User: The target is methylated-DNA--[protein]-cysteine S-methyltransferase from Planctomycetota.

Target sequence: MGSVMDHQYNLFKTHWGWFGLLGNDRGLIRTCLPVAHKEAVHSRMLSDFPSAEQSKKAFSALQKAIEDYYKGHPVDFRDVAVCPDGFSEFRRTISTALKTISYGKTVSYTQLAVLAGSPKAARAIGTVMAQNPLPLIIPCHRVIKADGTPGLFSTAGGIGTKIRMLELEKSI

Starting minibinder: MSEKDKELLKKMGEIAEKYENEEVRIYMRLTVIYLERGELDDAKKLKKELVEKFPGEDFEEFEKVVEEFISNQ

Computed backbone of the complex, before any changes:
Amino acid sequence: MGSVMDHQYNLFKTHWGWFGLLGNDRGLIRTCLPVAHKEAVHSRMLSDFPSAEQSKKAFSALQKAIEDYYKGHPVDFRDVAVCPDGFSEFRRTISTALKTISYGKTVSYTQLAVLAGSPKAARAIGTVMAQNPLPLIIPCHRVIKADGTPGLFSTAGGIGTKIRMLELEKSI
Amino acid sequence: MSEKDKELLKKMGEIAEKYENEEVRIYMRLTVIYLERGELDDAKKLKKELVEKFPGEDFEEFEKVVEEFISNQ
């Protein structure tokens, strides 16, 4: 029973480069943080969804909010719908906890583990965060090491992008 | 941190675990983290958000303990 899902995507330019969004009627599936080359974003959005259709209309309000974020405006993404398909229960819990961390605020990896109700799971959390399909919307960049340093960041741009996002939010 | 402060923080955590709604528990745990860090204004904002977002839940016990902690600071 593998139904065809109507997937939509859009690519748009932010102050930091090209951003990608992919989703369906249940919510967002993937984001791509800004990079210079539009074609790299396009490839990333469609890698597992070759039938996805571009739609500027489907994401217009979210696109505007994201553009504003990269201009340095505080934006709250907590109520943005995320497609739950394919999330383990652990990833869902971590993602829910991450979404409570507001613009300009951070927690440590250990604090995130406590938030998620799994206080001994800091290593497993690192894995979940490295595989975050929705950076920015699920704000993995807001998790830092206990000593206040940013730690690793596995999305495109790596730790440099994380530092830049934390500086934009004035959290470091 | 006084022993009373530690007792109140522990009590808040115990109260949070009584709630069935996972997101409620997460908000309550984050409130405790902000209080523990001395970030009282952030804790107050988050508590207000919790109450507004989940109007069907009864937060009276939690709010009293939070207010007692804050009043001692």

Expert: Every structure and outcome here is a computed prediction, and none comes from a binding measurement.

User: Does R37->N/E39->D in the binder tend to improve or spoil binding to the target?

Expert: It tends to spoil predicted binding. The binder's R37, on helix 2, hydrogen-bonds to the target's Q111 and the backbone of T106, whereas N37 only grazes Q111. In the binder's following loop, E39 forms a salt bridge with target K105 that D39 does not keep. Binder I26 takes over from I33 in packing against target L115. Both new side chains are shorter and probably lack the necessary reach, though their effects cannot be separated. The starting design remains the incumbent.

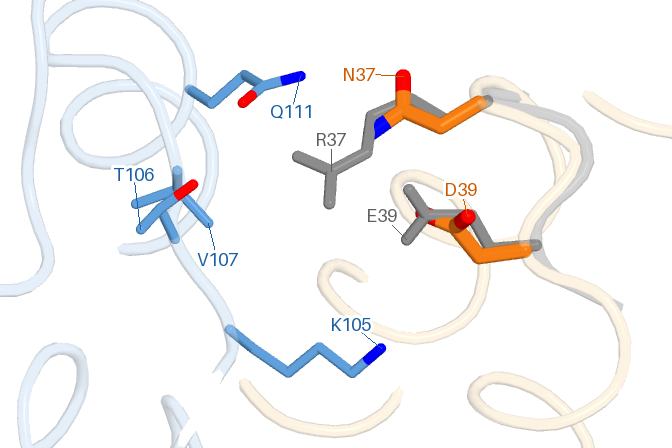
R37->N/E39->D beside target K105, T106, V107 and Q111, with old side chains in gray, new ones in orange and target residues in blue. Each close-up shows one of several predicted models, with close polar atoms joined by dashes; the text follows the consensus of the predictions, so the two can differ.

User: Comment on whether E23->D favours or disfavours binding.

Expert: It strongly disfavours binding in the prediction. The binder's E23, on helix 2, rests against target T96, and with aspartate the candidate has no reliable bound arrangement. The charge is the same, so the missing methylene may matter, either for reaching T96 or because aspartate suits a helix less well. The incumbent stays.

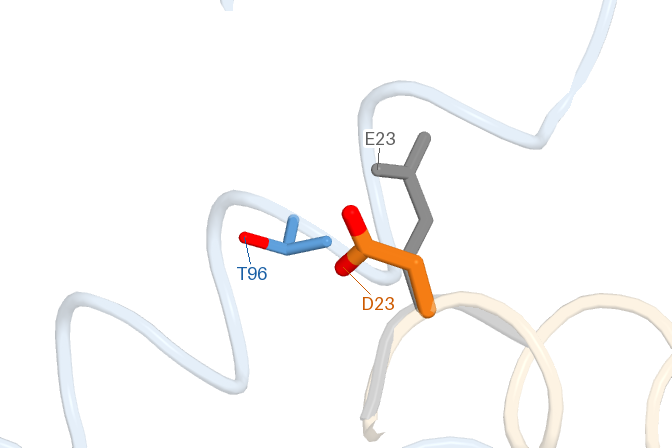
E23->D next to target T96.

User: Should I expect E22->P/I33->V to leave binding intact, or change it?

Expert: Expect a change for the better. On binder helix 2, E22 has a salt bridge with target R92 and both hydrogen-bonds to and packs against T93, while P22 makes no lasting contact. Further along that helix, I33 touches target Q111 and L115, and the smaller V33 keeps only Q111. These losses do not explain the gain, and neither mutation can be credited alone. The candidate becomes the incumbent, carrying both forward.

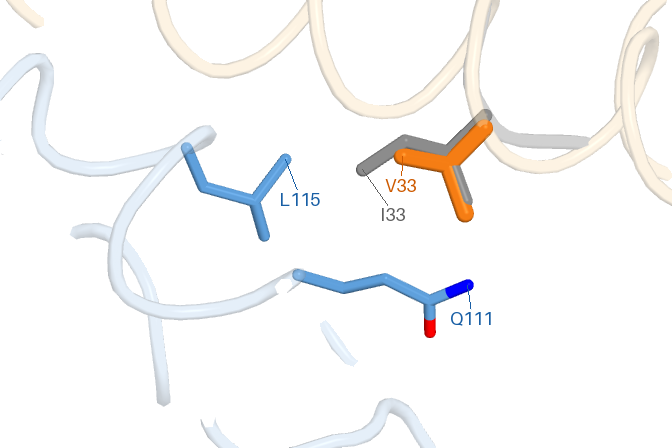
I33->V beside target Q111 and L115.

User: Does K45->E tend to improve or spoil binding?

Expert: It is predicted to spoil it badly. Position 45 lies on binder helix 3, and neither lysine nor glutamate there touches the target consistently, so the contacts offer no explanation. One possibility is that a negative charge between the binder's own D42 and E49 unsettles the helix. K45 is kept.

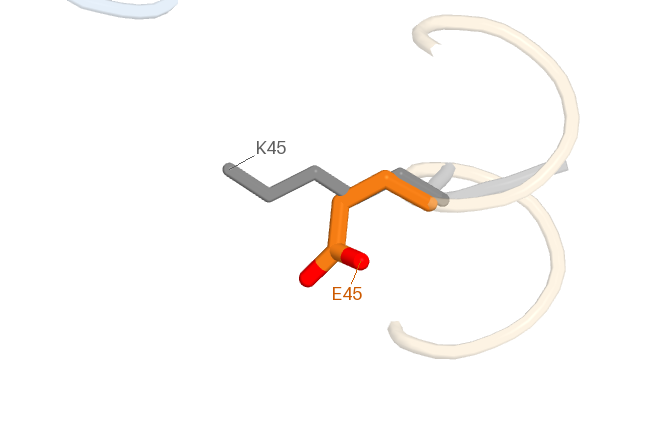
K45->E, with no target residue near enough to be drawn.

User: Does Y34->R favour or disfavour binding?

Expert: It disfavours modelled binding. The binder's Y34, on helix 2, lies against K105 in a target loop. R34 gives up that packing for a hydrogen bond to the backbone of target T106. An aromatic ring can cover a lysine's hydrocarbon stem, whereas arginine brings more positive charge near target K105 and binder R37, which may outweigh the new bond. The incumbent keeps Y34.

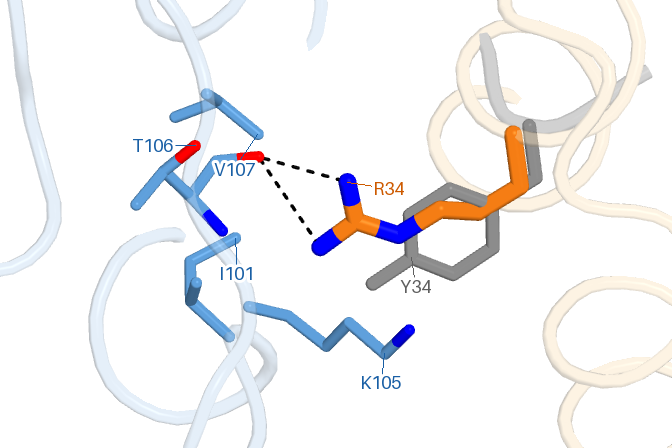
Y34->R among target I101, K105, T106 and V107.

User: Would V33->F/E49->A leave binding intact, or change it?

Expert: The prediction is a large change for the worse. Binder F33 adds target V107 to the Q111 contact that valine makes, and binder E39 gains packing against target K105, but the binder's R37 loses its hydrogen bond to Q111. On helix 3, E49 forms a salt bridge with target R78, which A49 hardly reaches. The ring may crowd R37, the lost charge pair may be costly, or both. Neither mutation is carried forward.

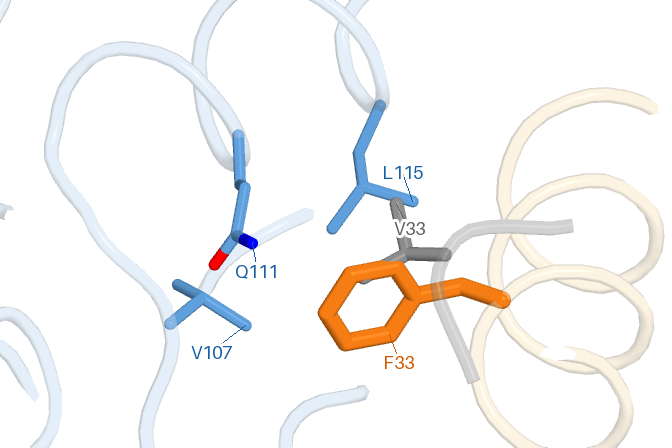
V33->F beside target V107, Q111 and L115.

User: Does I26->Y tend to improve or spoil binding?

Expert: It spoils predicted binding severely. The binder's I26, on helix 2, nestles against T96, A97 and T100 along one face of a target helix. With tyrosine, no dependable complex emerges. Those small target residues let an aliphatic side chain come close, and a long, rigid ring probably does not fit. The incumbent is unchanged.

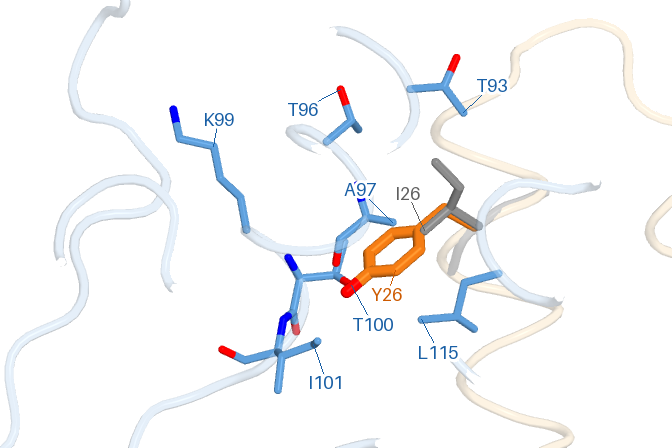
I26->Y laid onto the earlier design's pose, near target T93, T96, A97, T100 and L115.

User: Comment on whether I26->H favours or disfavours binding.

Expert: It is predicted to disfavour binding strongly. Isoleucine's packing against target T96, A97 and T100 again gives way to an uncertain placement of the binder. Histidine is smaller than tyrosine, but both are flat rings with polar atoms, so shape and nonpolar character seem to matter along with size. I26 stays.

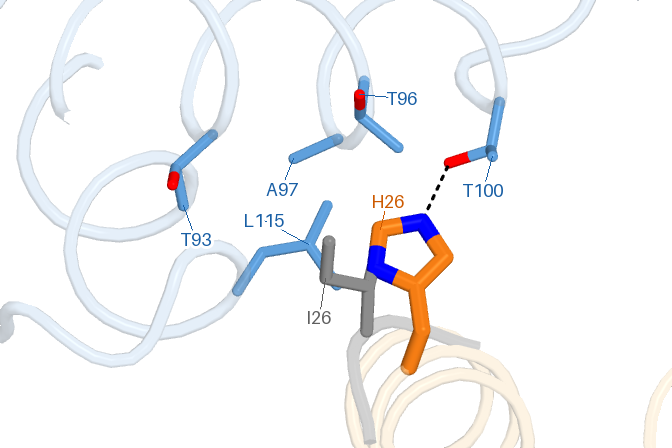
I26->H among target T93, T96, A97, T100 and L115.

User: Should I expect R37->K to leave binding intact, or change it?

Expert: Expect it to become much worse. Lysine keeps the charge, yet this candidate has no trustworthy position on the target. The binder's R37 already sits near the like charge of target K105, so its value probably lies in the guanidinium group, which can span the target's T106 backbone and Q111. Lysine's single amino group is less suited to bonding with both. The incumbent stands.

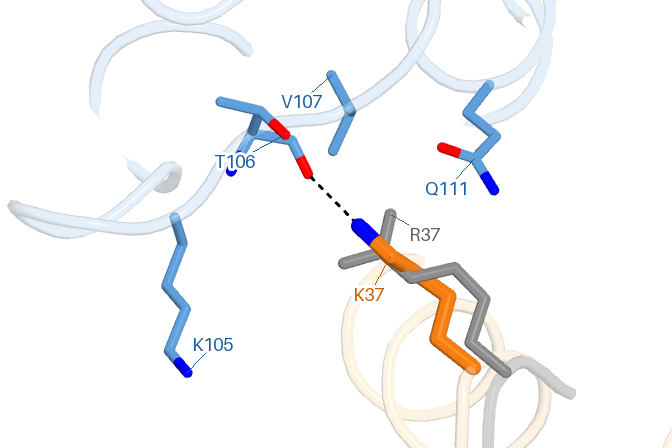
R37->K beside target K105, T106, V107 and Q111.

User: Does P22->K tend to improve or spoil binding?

Expert: It tends to improve predicted binding. Where the binder's proline makes no lasting contact, K22 forms a salt bridge with target E89 and both hydrogen-bonds to and packs against T93. Binder I26 also picks up target L115. The original glutamate pairs with target R92, so either charge can find a partner here, and lysine's long, flexible chain plausibly suits the reach to E89. This candidate is the new incumbent, with K22 and V33.

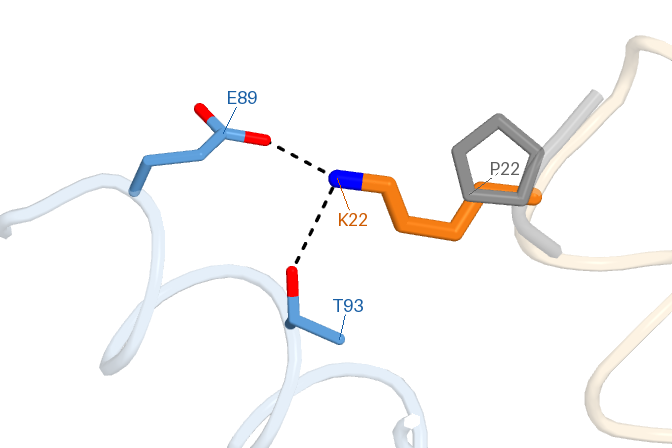
P22->K beside target E89 and T93.

User: Does K22->Y/E23->D favour or disfavour binding?

Expert: It heavily disfavours computed binding. The incumbent's K22 engages target E89 and T93, and its E23 touches T96, but the candidate settles into no convincing complex. Tyrosine cannot make the salt bridge. However, E23->D alone has the same effect on the starting design, so this says little about tyrosine itself. Both mutations are dropped.

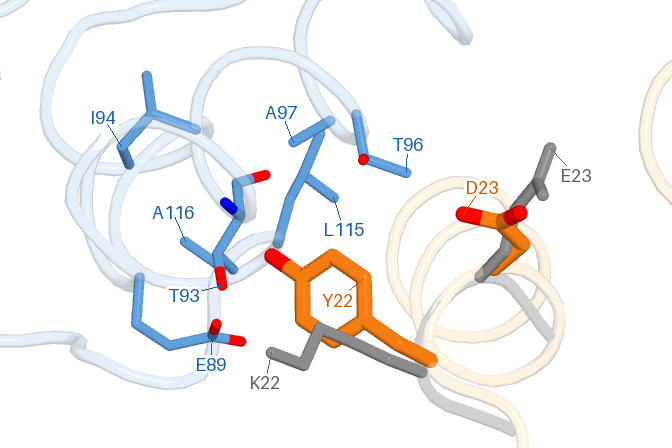
K22->Y/E23->D laid onto the earlier design's pose, near target E89, T93, T96, A97 and L115.

User: Would K22->F/V33->I leave binding intact, or change it?

Expert: It changes predicted binding greatly, for the worse. Binder F22 packs against target T93, T96 and A116 but gives up lysine's salt bridge to E89 and hydrogen bond to T93. Binder I33 touches target Q111, as valine does. Lost polar contacts cannot be assumed to explain everything, since proline lacks them too and is tolerated alongside V33. The bulky ring, the return to isoleucine or both may be responsible. The incumbent keeps K22 and V33.

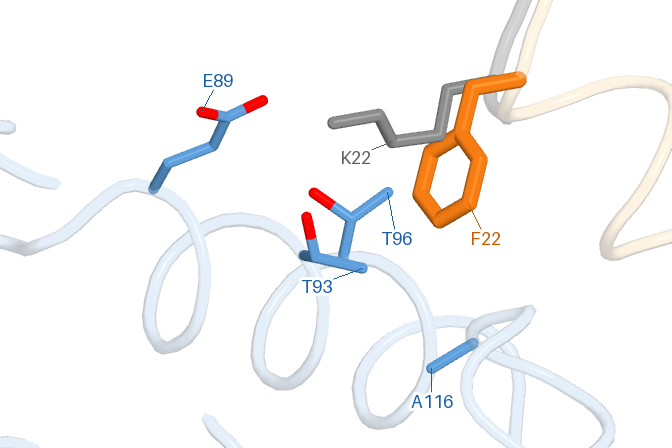
K22->F beside target E89, T93, T96 and A116.

User: Does R37->Y tend to improve or spoil binding?

Expert: It spoils it markedly in the prediction. Arginine's hydrogen bonds to target T106 and Q111 give way to a complex too uncertain to interpret. Tyrosine offers one hydroxyl on a rigid ring. Together with the asparagine and lysine candidates, this suggests that binder position 37 needs both reach and several hydrogen-bond donors. R37 remains.

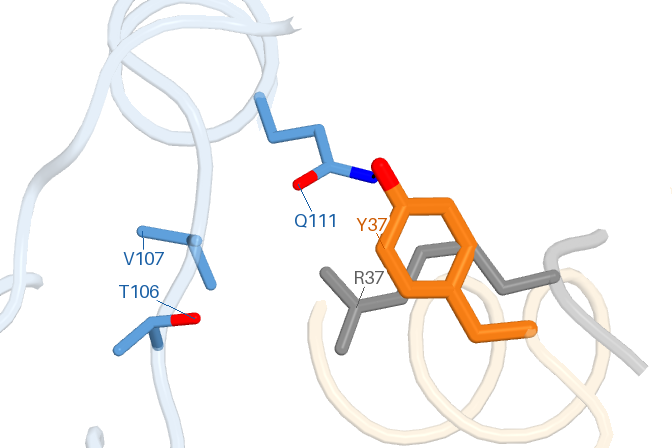
R37->Y beside target T106, V107 and Q111.

User: Comment on whether R29->M/D42->I favours or disfavours binding.

Expert: It sharply disfavours predicted binding. The binder's R29, on helix 2, packs against target L115 and hydrogen-bonds to its backbone, while D42, on helix 3, lies against target K105 in a salt bridge. The candidate has no credible docked arrangement. Neither nonpolar replacement can supply those polar interactions, which is a likely cause, though the blame cannot be divided. The incumbent is retained.

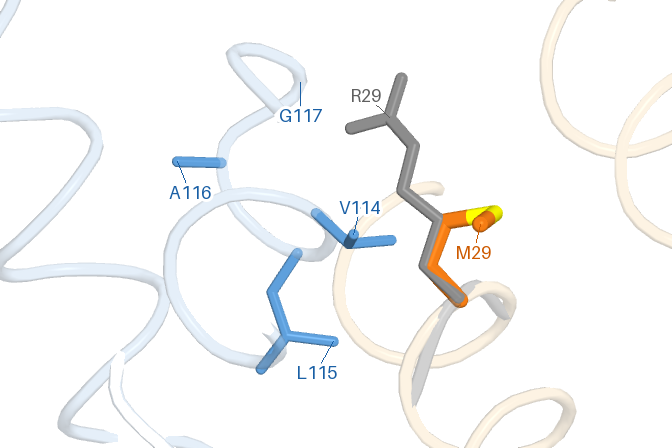
R29->M laid onto the earlier design's pose, beside target V114, L115, A116 and G117.

User: Should I expect L46->K to leave binding intact, or change it?

Expert: Expect a large change for the better. The binder's L46, on helix 3, has no regular contact with the target. K46 hydrogen-bonds to the backbone of target T100 and to S102 in the adjoining loop. It also approaches the positive charge of target R78, but the new bonds appear to outweigh that, perhaps helped by binder E49 pairing with R78. The candidate becomes the incumbent, adding K46 to K22 and V33.

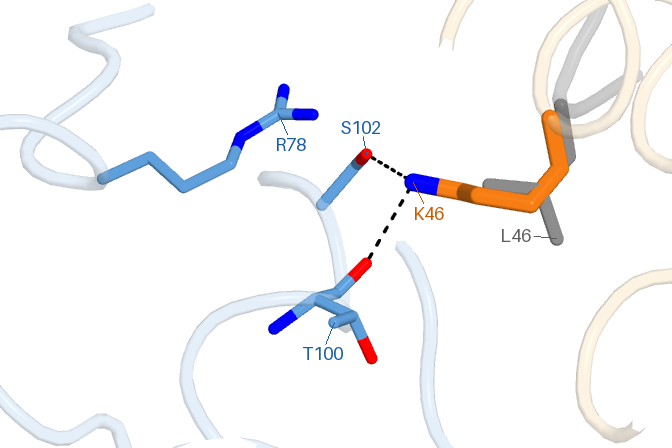
L46->K beside target R78, T100 and S102.

User: Does E23->F tend to improve or spoil binding?

Expert: It is predicted to spoil it considerably. Binder F23 packs against target T96, just as glutamate does. Elsewhere, binder I26 loses target L115, while binder K22 gains a hydrogen bond to target T93 and binder K53 a salt bridge with target D79. These mixed shifts do not clearly explain so large a drop. The incumbent keeps E23.

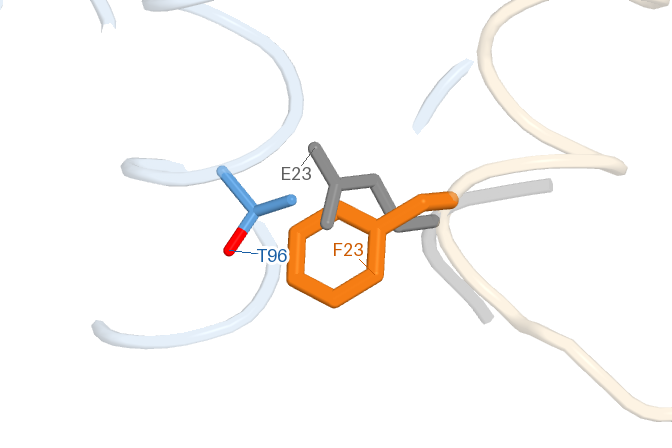
E23->F next to target T96.

User: Which design is best overall, and what does this target want from a binder?

Expert: The best design carries E22->K/I33->V/L46->K. It is predicted to bind far better than the start, with a confidently modelled interface.

Final sequence: MSEKDKELLKKMGEIAEKYENKEVRIYMRLTVVYLERGELDDAKKKKKELVEKFPGEDFEEFEKVVEEFISNQ

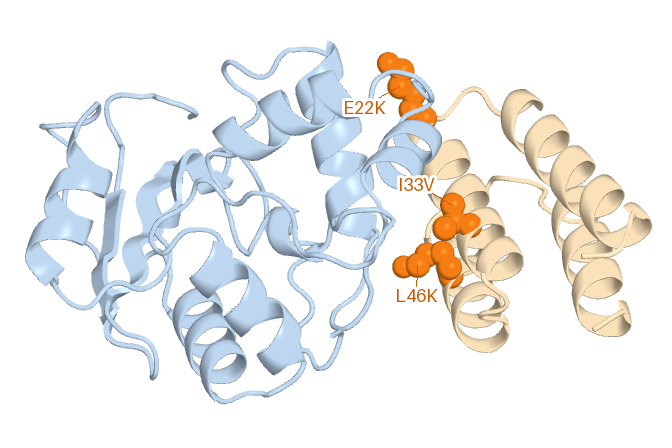
The whole final complex, with the target in pale blue, the binder in pale orange and side chains that differ from the start as orange spheres.

The predictions favour a compact nonpolar centre on binder helix 2. I26 and L30 cover target T100 and L115, with I26 also reaching T96 and A97. Y27 packs against target T100 and hydrogen-bonds to R78, and the small V33 meets target Q111.

Around that centre, they favour long polar side chains with specific partners. On helix 2, binder K22 pairs with target E89, E23 rests on T96, R29 bonds to the L115 backbone, and R37 spans the T106 backbone and Q111. On helix 3, binder D42 and E49 pair with target K105 and R78, while K46, a large predicted gain from a single mutation, bonds to the T100 backbone and S102. The support for R29, V33, D42 and E49 comes from paired mutations, and L30 and Y27 are judged on contacts alone.

The predictions disfavour polar rings at binder position 26, aspartate or phenylalanine at 23, arginine at 34, glutamate at 45 and every replacement tried for R37. Candidates with aromatics at 22 or 33 also fare poorly, though always alongside a second mutation. Keeping a charge or adding packing is not enough: the predictions favour side chains whose length, shape and hydrogen-bonding groups match their partners on the target.